This site asked a binder to cover two kinds of surface at once: a strand region mixing hydrophobic side chains with a glycine and an aspartate, and a helix where a tyrosine sat among lysines. Nonpolar groups had to be buried without leaving the neighbouring charges cut off from water or a partner. The target was a DUF6898 domain-containing protein from Alphaproteobacteria, and the starting design was a helical minibinder of 72 residues.

Target sequence: MLYYLGKNDMSIKEYLFEFNWLGAYVKVSIIDPVTNIEVSIVGDSNATEEELKRVAINKLEYVIKKNKKNNFKI

Starting binder: SEEELRRLSETLLPTARIILENTKRQAREAGLSRAEVRRAVTQAYRAIVDANRDLDADLIRRFGEILEEVLA

A model of the two together, with the target as the first chain:
Amino acid sequence: MLYYLGKNDMSIKEYLFEFNWLGAYVKVSIIDPVTNIEVSIVGDSNATEEELKRVAINKLEYVIKKNKKNNFKI
Amino acid sequence: SEEELRRLSETLLPTARIILENTKRQAREAGLSRAEVRRAVTQAYRAIVDANRDLDADLIRRFGEILEEVLA
Repeated sequence: MLYYLGKNDMSIKEYLFEFNWLGAYVKVSIIDPVTNIEVSIVGDSNATEEELKRVAINKLEYVIKKNKKNNFKI
Repeated sequence: SEEELRRLSETLLPTARIILENTKRQAREAGLSRAEVRRAVTQAYRAIVDANRDLDADLIRRFGEILEEVLA
């Protein structure tokens, strides 16, 4: 099941999350529907949903910024 | 952007250790053989690496070092 968690700033940022629980760890996928960029993190199964989402958002934002930095093409 | 990668690494590296140690402990508690325990931990390691393979190569190397420590 996917929940939206985009709740602040001037534009509402809505991310799609997927959680896949695999014993000691959980794979959390996050998709930015605007850019269609998808990243995943692997988290501790004992972490809270809030912490897992925060880590996933942090990675997504890093990847988005990294893609913009690579804008120095030929 | 290096600062952001460093912050990610500060979260991801301890988390990887926790996951691999917990996987090892849970497999041993389930009565799995030594070979089965190593396979379970290695499988969890692969999931971690696969999820992060587009990140910094130094971070990926650090995950490998953690795996070796956990399996030692």

Every structure and outcome described here was predicted by computation, and none was tested experimentally. Each round altered the best design so far, called the reference.

## Round 1: positions 47, 51 and 55

In the binder's second helix, the substitutions were alanine 47 to isoleucine, alanine 51 to threonine and leucine 55 to aspartate. Ala47 had touched target Tyr25, the Ala51 backbone had hydrogen-bonded to target Lys59, and Leu55 had rested against target Lys59 and Tyr62. The variant's predicted interaction lost strength against the reference, and it was set aside.

Thr51 reached target Ser40, Ile41 and Val42, while Asp55 traded leucine's packing for polar contacts, including a salt bridge to target Lys59. These may not have repaid the cost of stripping water from a carboxylate, though no substitution was isolated.

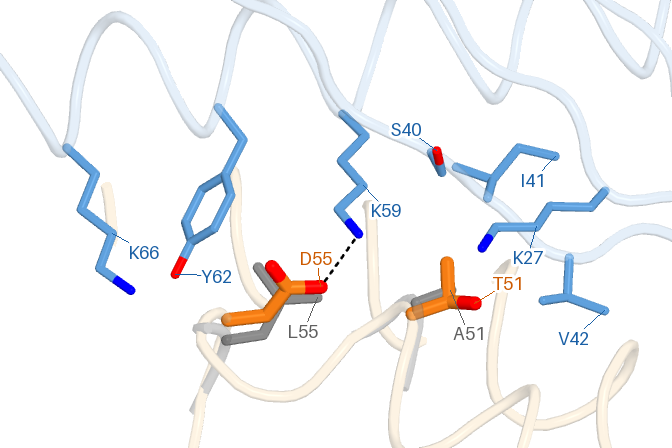
Alanine 51 to threonine and leucine 55 to aspartate, old side chains gray and new orange, with target Val42, Lys59 and Tyr62 in blue. The close-ups each come from a single predicted structure, whose polar contacts are dashed; only those that persist from model to model count as bonds in the text.

## Round 2: positions 18, 19 and 58

Next came isoleucine 18 to threonine, isoleucine 19 to valine and aspartate 58 to glutamate. In the binder's first helix, Ile18 had touched target Asp44, and Ile19 had covered target Tyr25, Val42, Gly43 and Asp44. Asp58, in its third helix, had no lasting contact. The computed call was better, and all three were kept.

The smaller Thr18 and Val19 retained those partners. Binder Asn22 gained a hydrogen bond to target Asp44, although binder Glu4 and Thr15 lost contacts with target Lys65 and Gly43, respectively. Less bulk perhaps let the helix settle more comfortably against the strand.

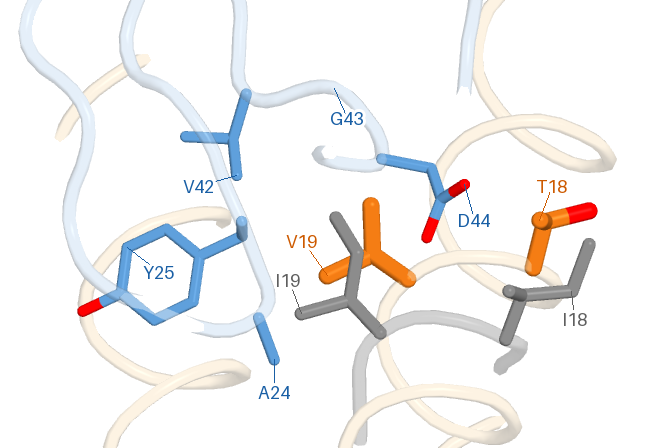
Isoleucine 18 to threonine and isoleucine 19 to valine, near target Tyr25, Val42, Gly43 and Asp44.

## Round 3: position 9

Serine 9 to lysine altered a first-helix residue without a regular target partner. The variant's predicted affinity was roughly maintained, and the reference stood. Lys9 found no partner either, and the salt bridge from binder Glu4 to target Lys65 returned without evident benefit.

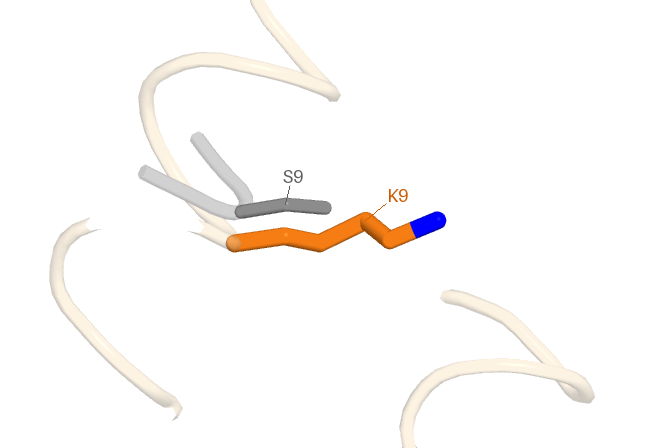
Serine 9 to lysine, with no target residue near enough to draw.

## Round 4: positions 12, 47 and 48

This round combined leucine 12 to asparagine, alanine 47 to isoleucine and isoleucine 48 to valine. Leu12 had grazed target Ile41 and Val55, Ala47 had met target Tyr25, and Ile48 had leaned on target Val42. The modelled strength of binding shrank sharply, and the variant was dropped.

It could not be placed reliably on the target. Making position 12 polar while shortening 48 may have eroded hydrophobic packing.

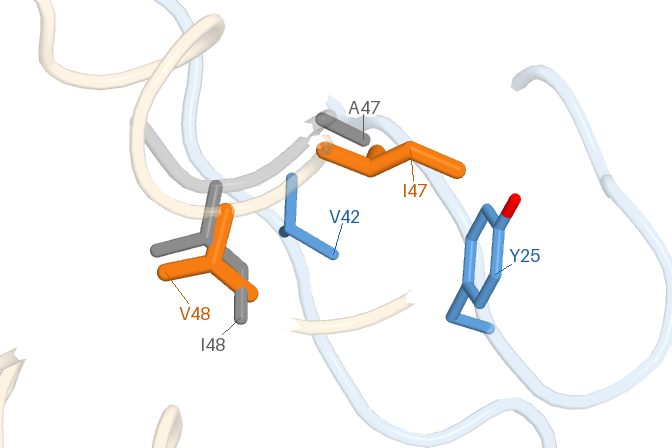
Alanine 47 to isoleucine and isoleucine 48 to valine, beside target Tyr25 and Val42.

## Round 5: positions 8, 22 and 44

The substitutions were leucine 8 to phenylalanine, asparagine 22 to glycine and alanine 44 to glycine. Leu8 had lain against target Lys59 and Tyr62, Asn22 had hydrogen-bonded to target Asp44, and Ala44 had touched target Tyr25. The set was predicted to be a major setback and was discarded.

No dependable bound structure emerged. Glycine removes side-chain contacts and tends to loosen helices, which could explain this, as could crowding by phenylalanine.

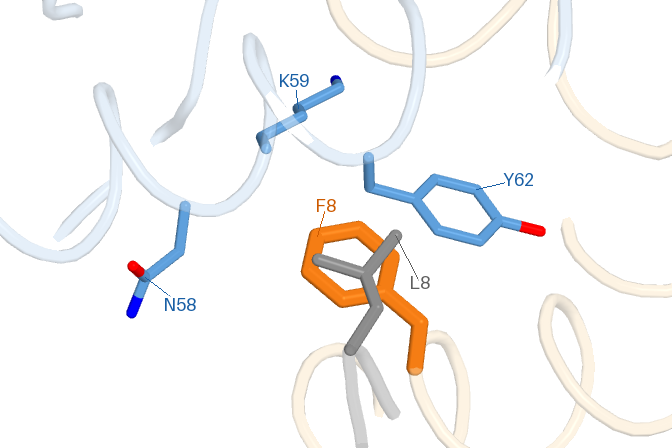
Leucine 8 to phenylalanine, near target Asn58, Lys59 and Tyr62.

## Round 6: position 22

Asparagine 22 to histidine changed the binder's hydrogen-bond partner for target Asp44. Carrying it, the binder formed a predicted interaction that about matched that of the reference, so asparagine stayed.

His22 still bonded to target Asp44, and both it and binder Gln26 bonded to the backbone of target Ala24. Such additions may merely have replaced bonds to water.

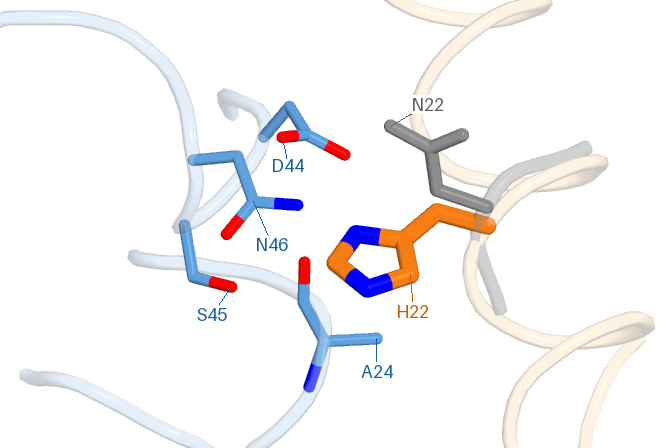
Asparagine 22 to histidine, near target Ala24 and Asp44.

## Round 7: position 15

Threonine 15 to tyrosine enlarged a first-helix residue that had skimmed target Val42, Gly43 and Val55. The modelled interaction lost strength against the reference, and threonine was retained.

Tyr15 reached target Gly43, Glu51, Leu52 and Val55, but binder Thr18 lost its packing with target Asp44, as did binder Val19 with target Tyr25. The ring probably propped its neighbours away from the surface.

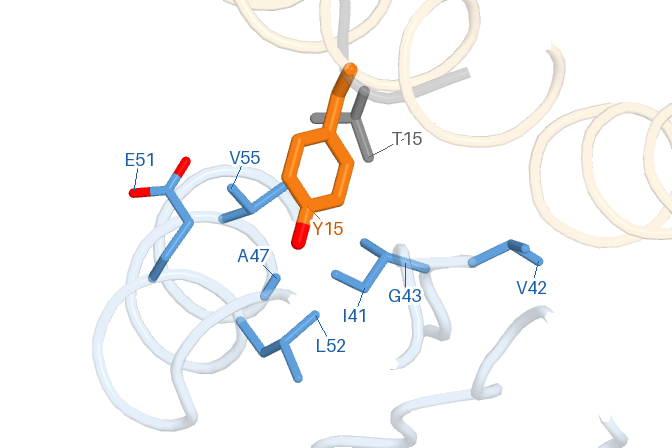
Threonine 15 to tyrosine, among target Gly43, Glu51, Leu52 and Val55.

## Round 8: positions 5, 23 and 26

The first helix received leucine 5 to tryptophan, threonine 23 to leucine and glutamine 26 to valine. Leu5 had packed against target Tyr62, and the other two against target Ala24. The computed call was much worse, and none was kept.

Trp5 and Leu23 only brushed those partners, and Val26 had no lasting contact. Added hydrophobicity apparently could not make up for poorer fit.

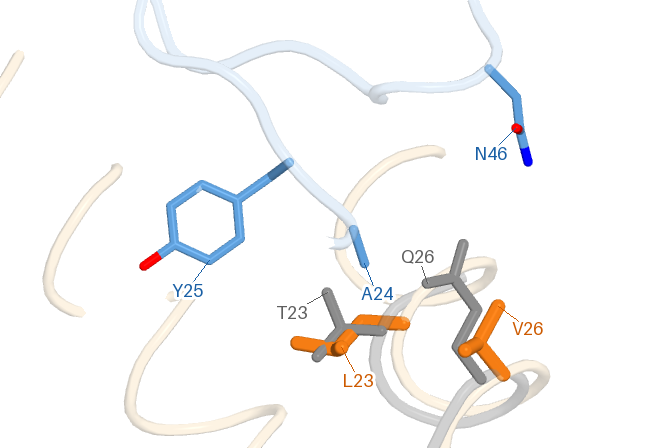
Threonine 23 to leucine and glutamine 26 to valine, near target Ala24, Tyr25 and Asn46.

## Round 9: lysine at 51

Alanine 51 to lysine lengthened a residue that had nestled against target Ser40, its backbone bonded to target Lys59. Predicted affinity decreased steeply, and alanine stayed.

The bound arrangement was uncertain. A long, positive side chain plausibly suffered both crowding and repulsion near target Lys27 and Lys59.

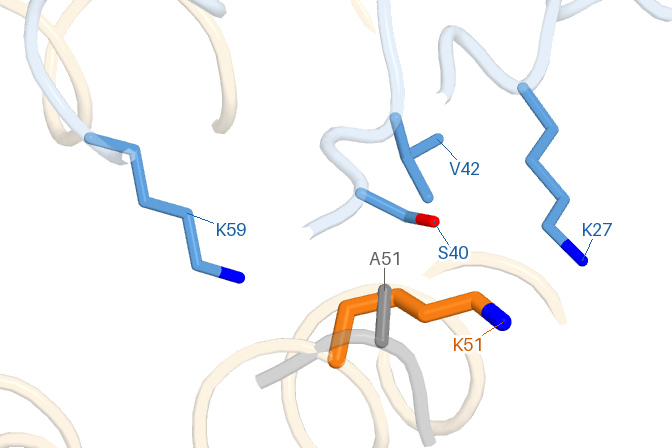
Alanine 51 to lysine, near target Lys27, Ser40, Val42 and Lys59.

## Round 10: glutamine at 51

Alanine 51 to glutamine put a neutral side chain at the same contact with target Ser40 and Lys59. The expected strength of binding shrank, though less than with lysine, and the reference stood.

Gln51 kept the backbone hydrogen bond but no longer packed against target Ser40. Together, these rounds suggested that length was costly here and positive charge costlier still.

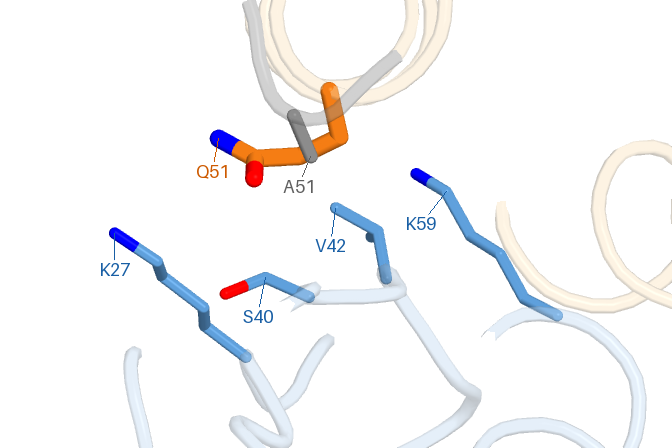
Alanine 51 to glutamine, near target Lys27, Ser40, Val42 and Lys59.

## Round 11: positions 8, 12 and 48

This round joined leucine 8 to glutamate, leucine 12 to alanine and isoleucine 48 to methionine. Leu8 had covered target Lys59 and Tyr62, Leu12 had lightly met target Ile41 and Val55, and Ile48 had contacted target Val42. The combination was a severe predicted setback and was abandoned.

No trustworthy complex was obtained. As in round 4, positions 12 and 48 changed together, so lost hydrophobic packing was plausible but could not be traced to one residue.

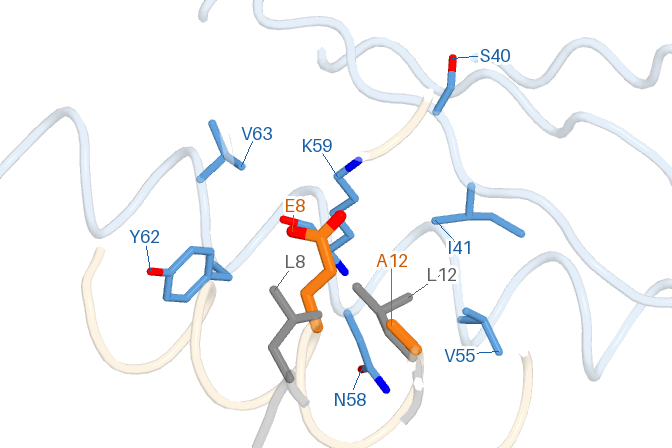
Leucine 8 to glutamate and leucine 12 to alanine, overlaid on the reference pose near target Ile41, Val55, Lys59 and Tyr62.

## Round 12: positions 1, 18 and 47

The substitutions were serine 1 to glutamate, threonine 18 to lysine and alanine 47 to tryptophan. Terminal Ser1 had grazed target Lys69, while Thr18 and Ala47 had touched target Asp44 and Tyr25, respectively. Carrying these changes, the binder formed a modelled interaction far weaker than that of the reference, which remained in place.

Glu1 changed little, and Lys18 touched target Asp44 without a salt bridge. Trp47 added target Leu22, while binder Ala51 lost target Ser40. Bulk may have shifted the second helix, but the contacts hardly explained so large a loss.

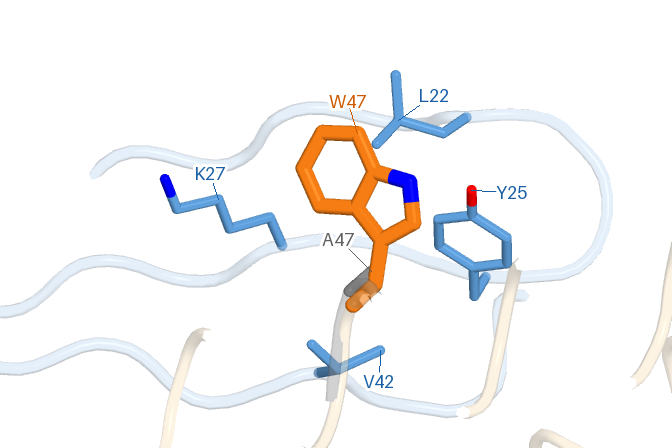
Alanine 47 to tryptophan, near target Leu22 and Tyr25.

## Round 13: position 55

Leucine 55 to valine shortened the binder side chain lying against target Lys59 and Tyr62. The predicted interaction gained strength, and this variant became the reference.

The valine only brushed target Lys59, but salt bridges appeared from binder Asp54 to target Lys59 and from binder Glu4 to target Lys69. The gain may have come from this rearrangement of charges.

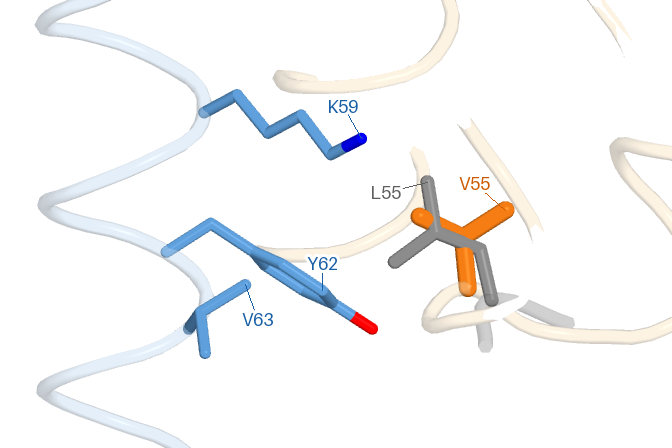
Leucine 55 to valine, beside target Lys59, Tyr62 and Val63.

## Round 14: position 44

Alanine 44 to proline altered a second-helix contact with target Tyr25. The computed call was no real difference, so alanine stayed.

Pro44 still met that ring, although binder Asp54 and Asp56 lost salt bridges to target Lys59 and Lys66, respectively. A compact nonpolar residue seemed sufficient here.

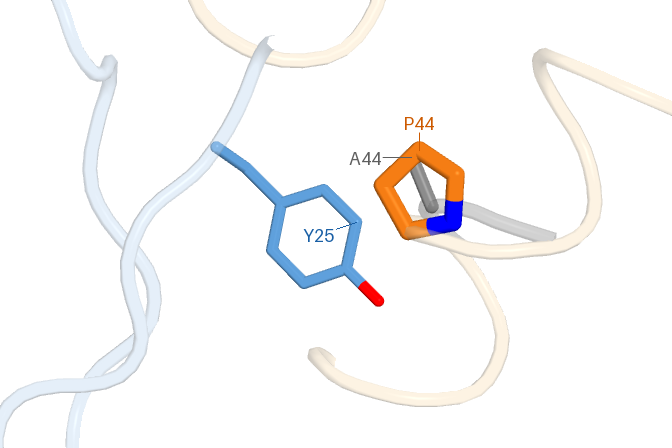
Alanine 44 to proline, beside target Tyr25.

## Round 15: position 56

Aspartate 56 to glutamine neutralized a binder loop residue that had hydrogen-bonded to target Tyr62 and formed a salt bridge with target Lys66. Predicted affinity decreased, and aspartate was kept.

Gln56 made only glancing contact with target Tyr62. The short carboxylate probably served both partners in a way the longer, neutral amide could not.

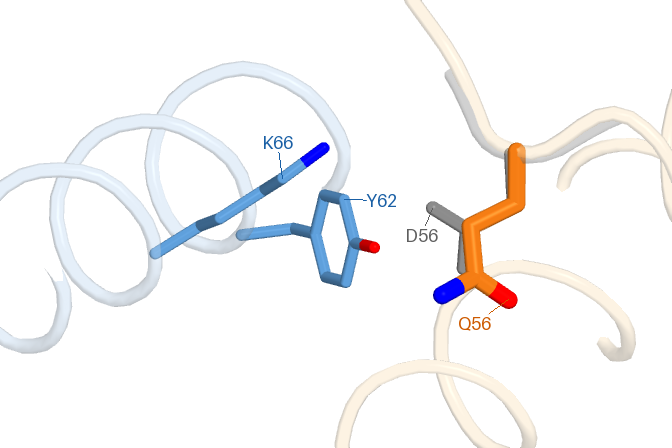
Aspartate 56 to glutamine, near target Tyr62 and Lys66.

## Round 16: positions 14, 32 and 55

Proline 14 to arginine and leucine 32 to lysine accompanied valine 55 to leucine. Neither Pro14, in the first helix, nor Leu32, in a loop, had steadily touched the target, and binder Val55 had grazed target Lys59. The computed strength of binding grew, and all three were adopted.

Leu55 packed against target Tyr62, while Arg14 and Lys32 found no lasting partners. Binder Glu4 switched from target Lys69 to Lys65, and binder Thr11 and Asp54 lost polar links to target Asn58 and Lys59, respectively. Since valine had outscored leucine in isolation, the other substitutions may have helped, perhaps because removing proline steadied the helix.

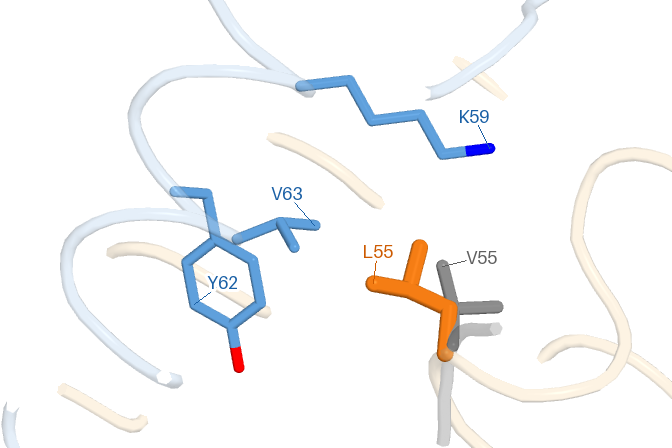
Valine 55 to leucine, beside target Lys59, Tyr62 and Val63.

## What the predictions favored

Round 16 gave the best design, predicted to bind far better than the start. It carried proline 14 to arginine, isoleucine 18 to threonine, isoleucine 19 to valine, leucine 32 to lysine and aspartate 58 to glutamate.

Final binder: SEEELRRLSETLLRTARTVLENTKRQAREAGKSRAEVRRAVTQAYRAIVDANRDLDAELIRRFGEILEEVLA

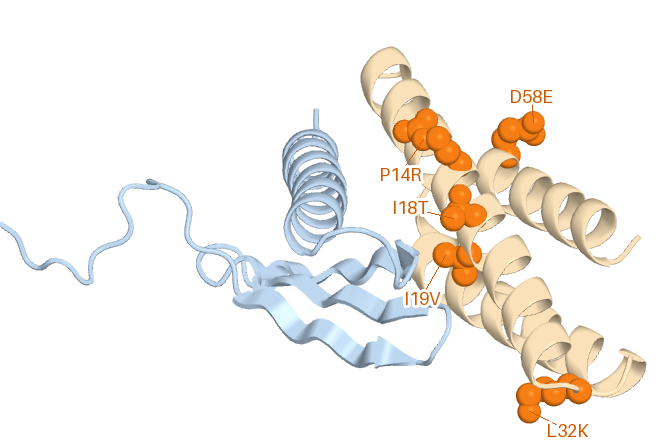
The final complex, target pale blue and binder pale orange, with side chains that differ from the start as orange spheres.

Against the target helix around Lys59 and Tyr62, the predictions favored aliphatic binder residues: leucines at 5 and 8, and leucine or valine at 55. Binder Asp56 was preferred to glutamine, whereas the salt bridges of binder Glu4 came and went without tracking the outcome.

Against the target strands, they favored compact binder residues: threonines at 15 and 18, valine at 19 and alanines at 44, 47 and 51, with proline tolerated at 44. Binder Ile48 covered target Val42, and either asparagine or histidine at 22 supplied a hydrogen bond to target Asp44.

The clearest things to avoid were a bulky ring at binder position 15 and long side chains at 51, especially a positive one. Combined substitutions argued less directly against bulk at 47, glycines in the contacting helices, and disturbing Leu8, Leu12 and Ile48. Overall, the predictions favored a close fit of modest side chains over larger ones that reached more of the target.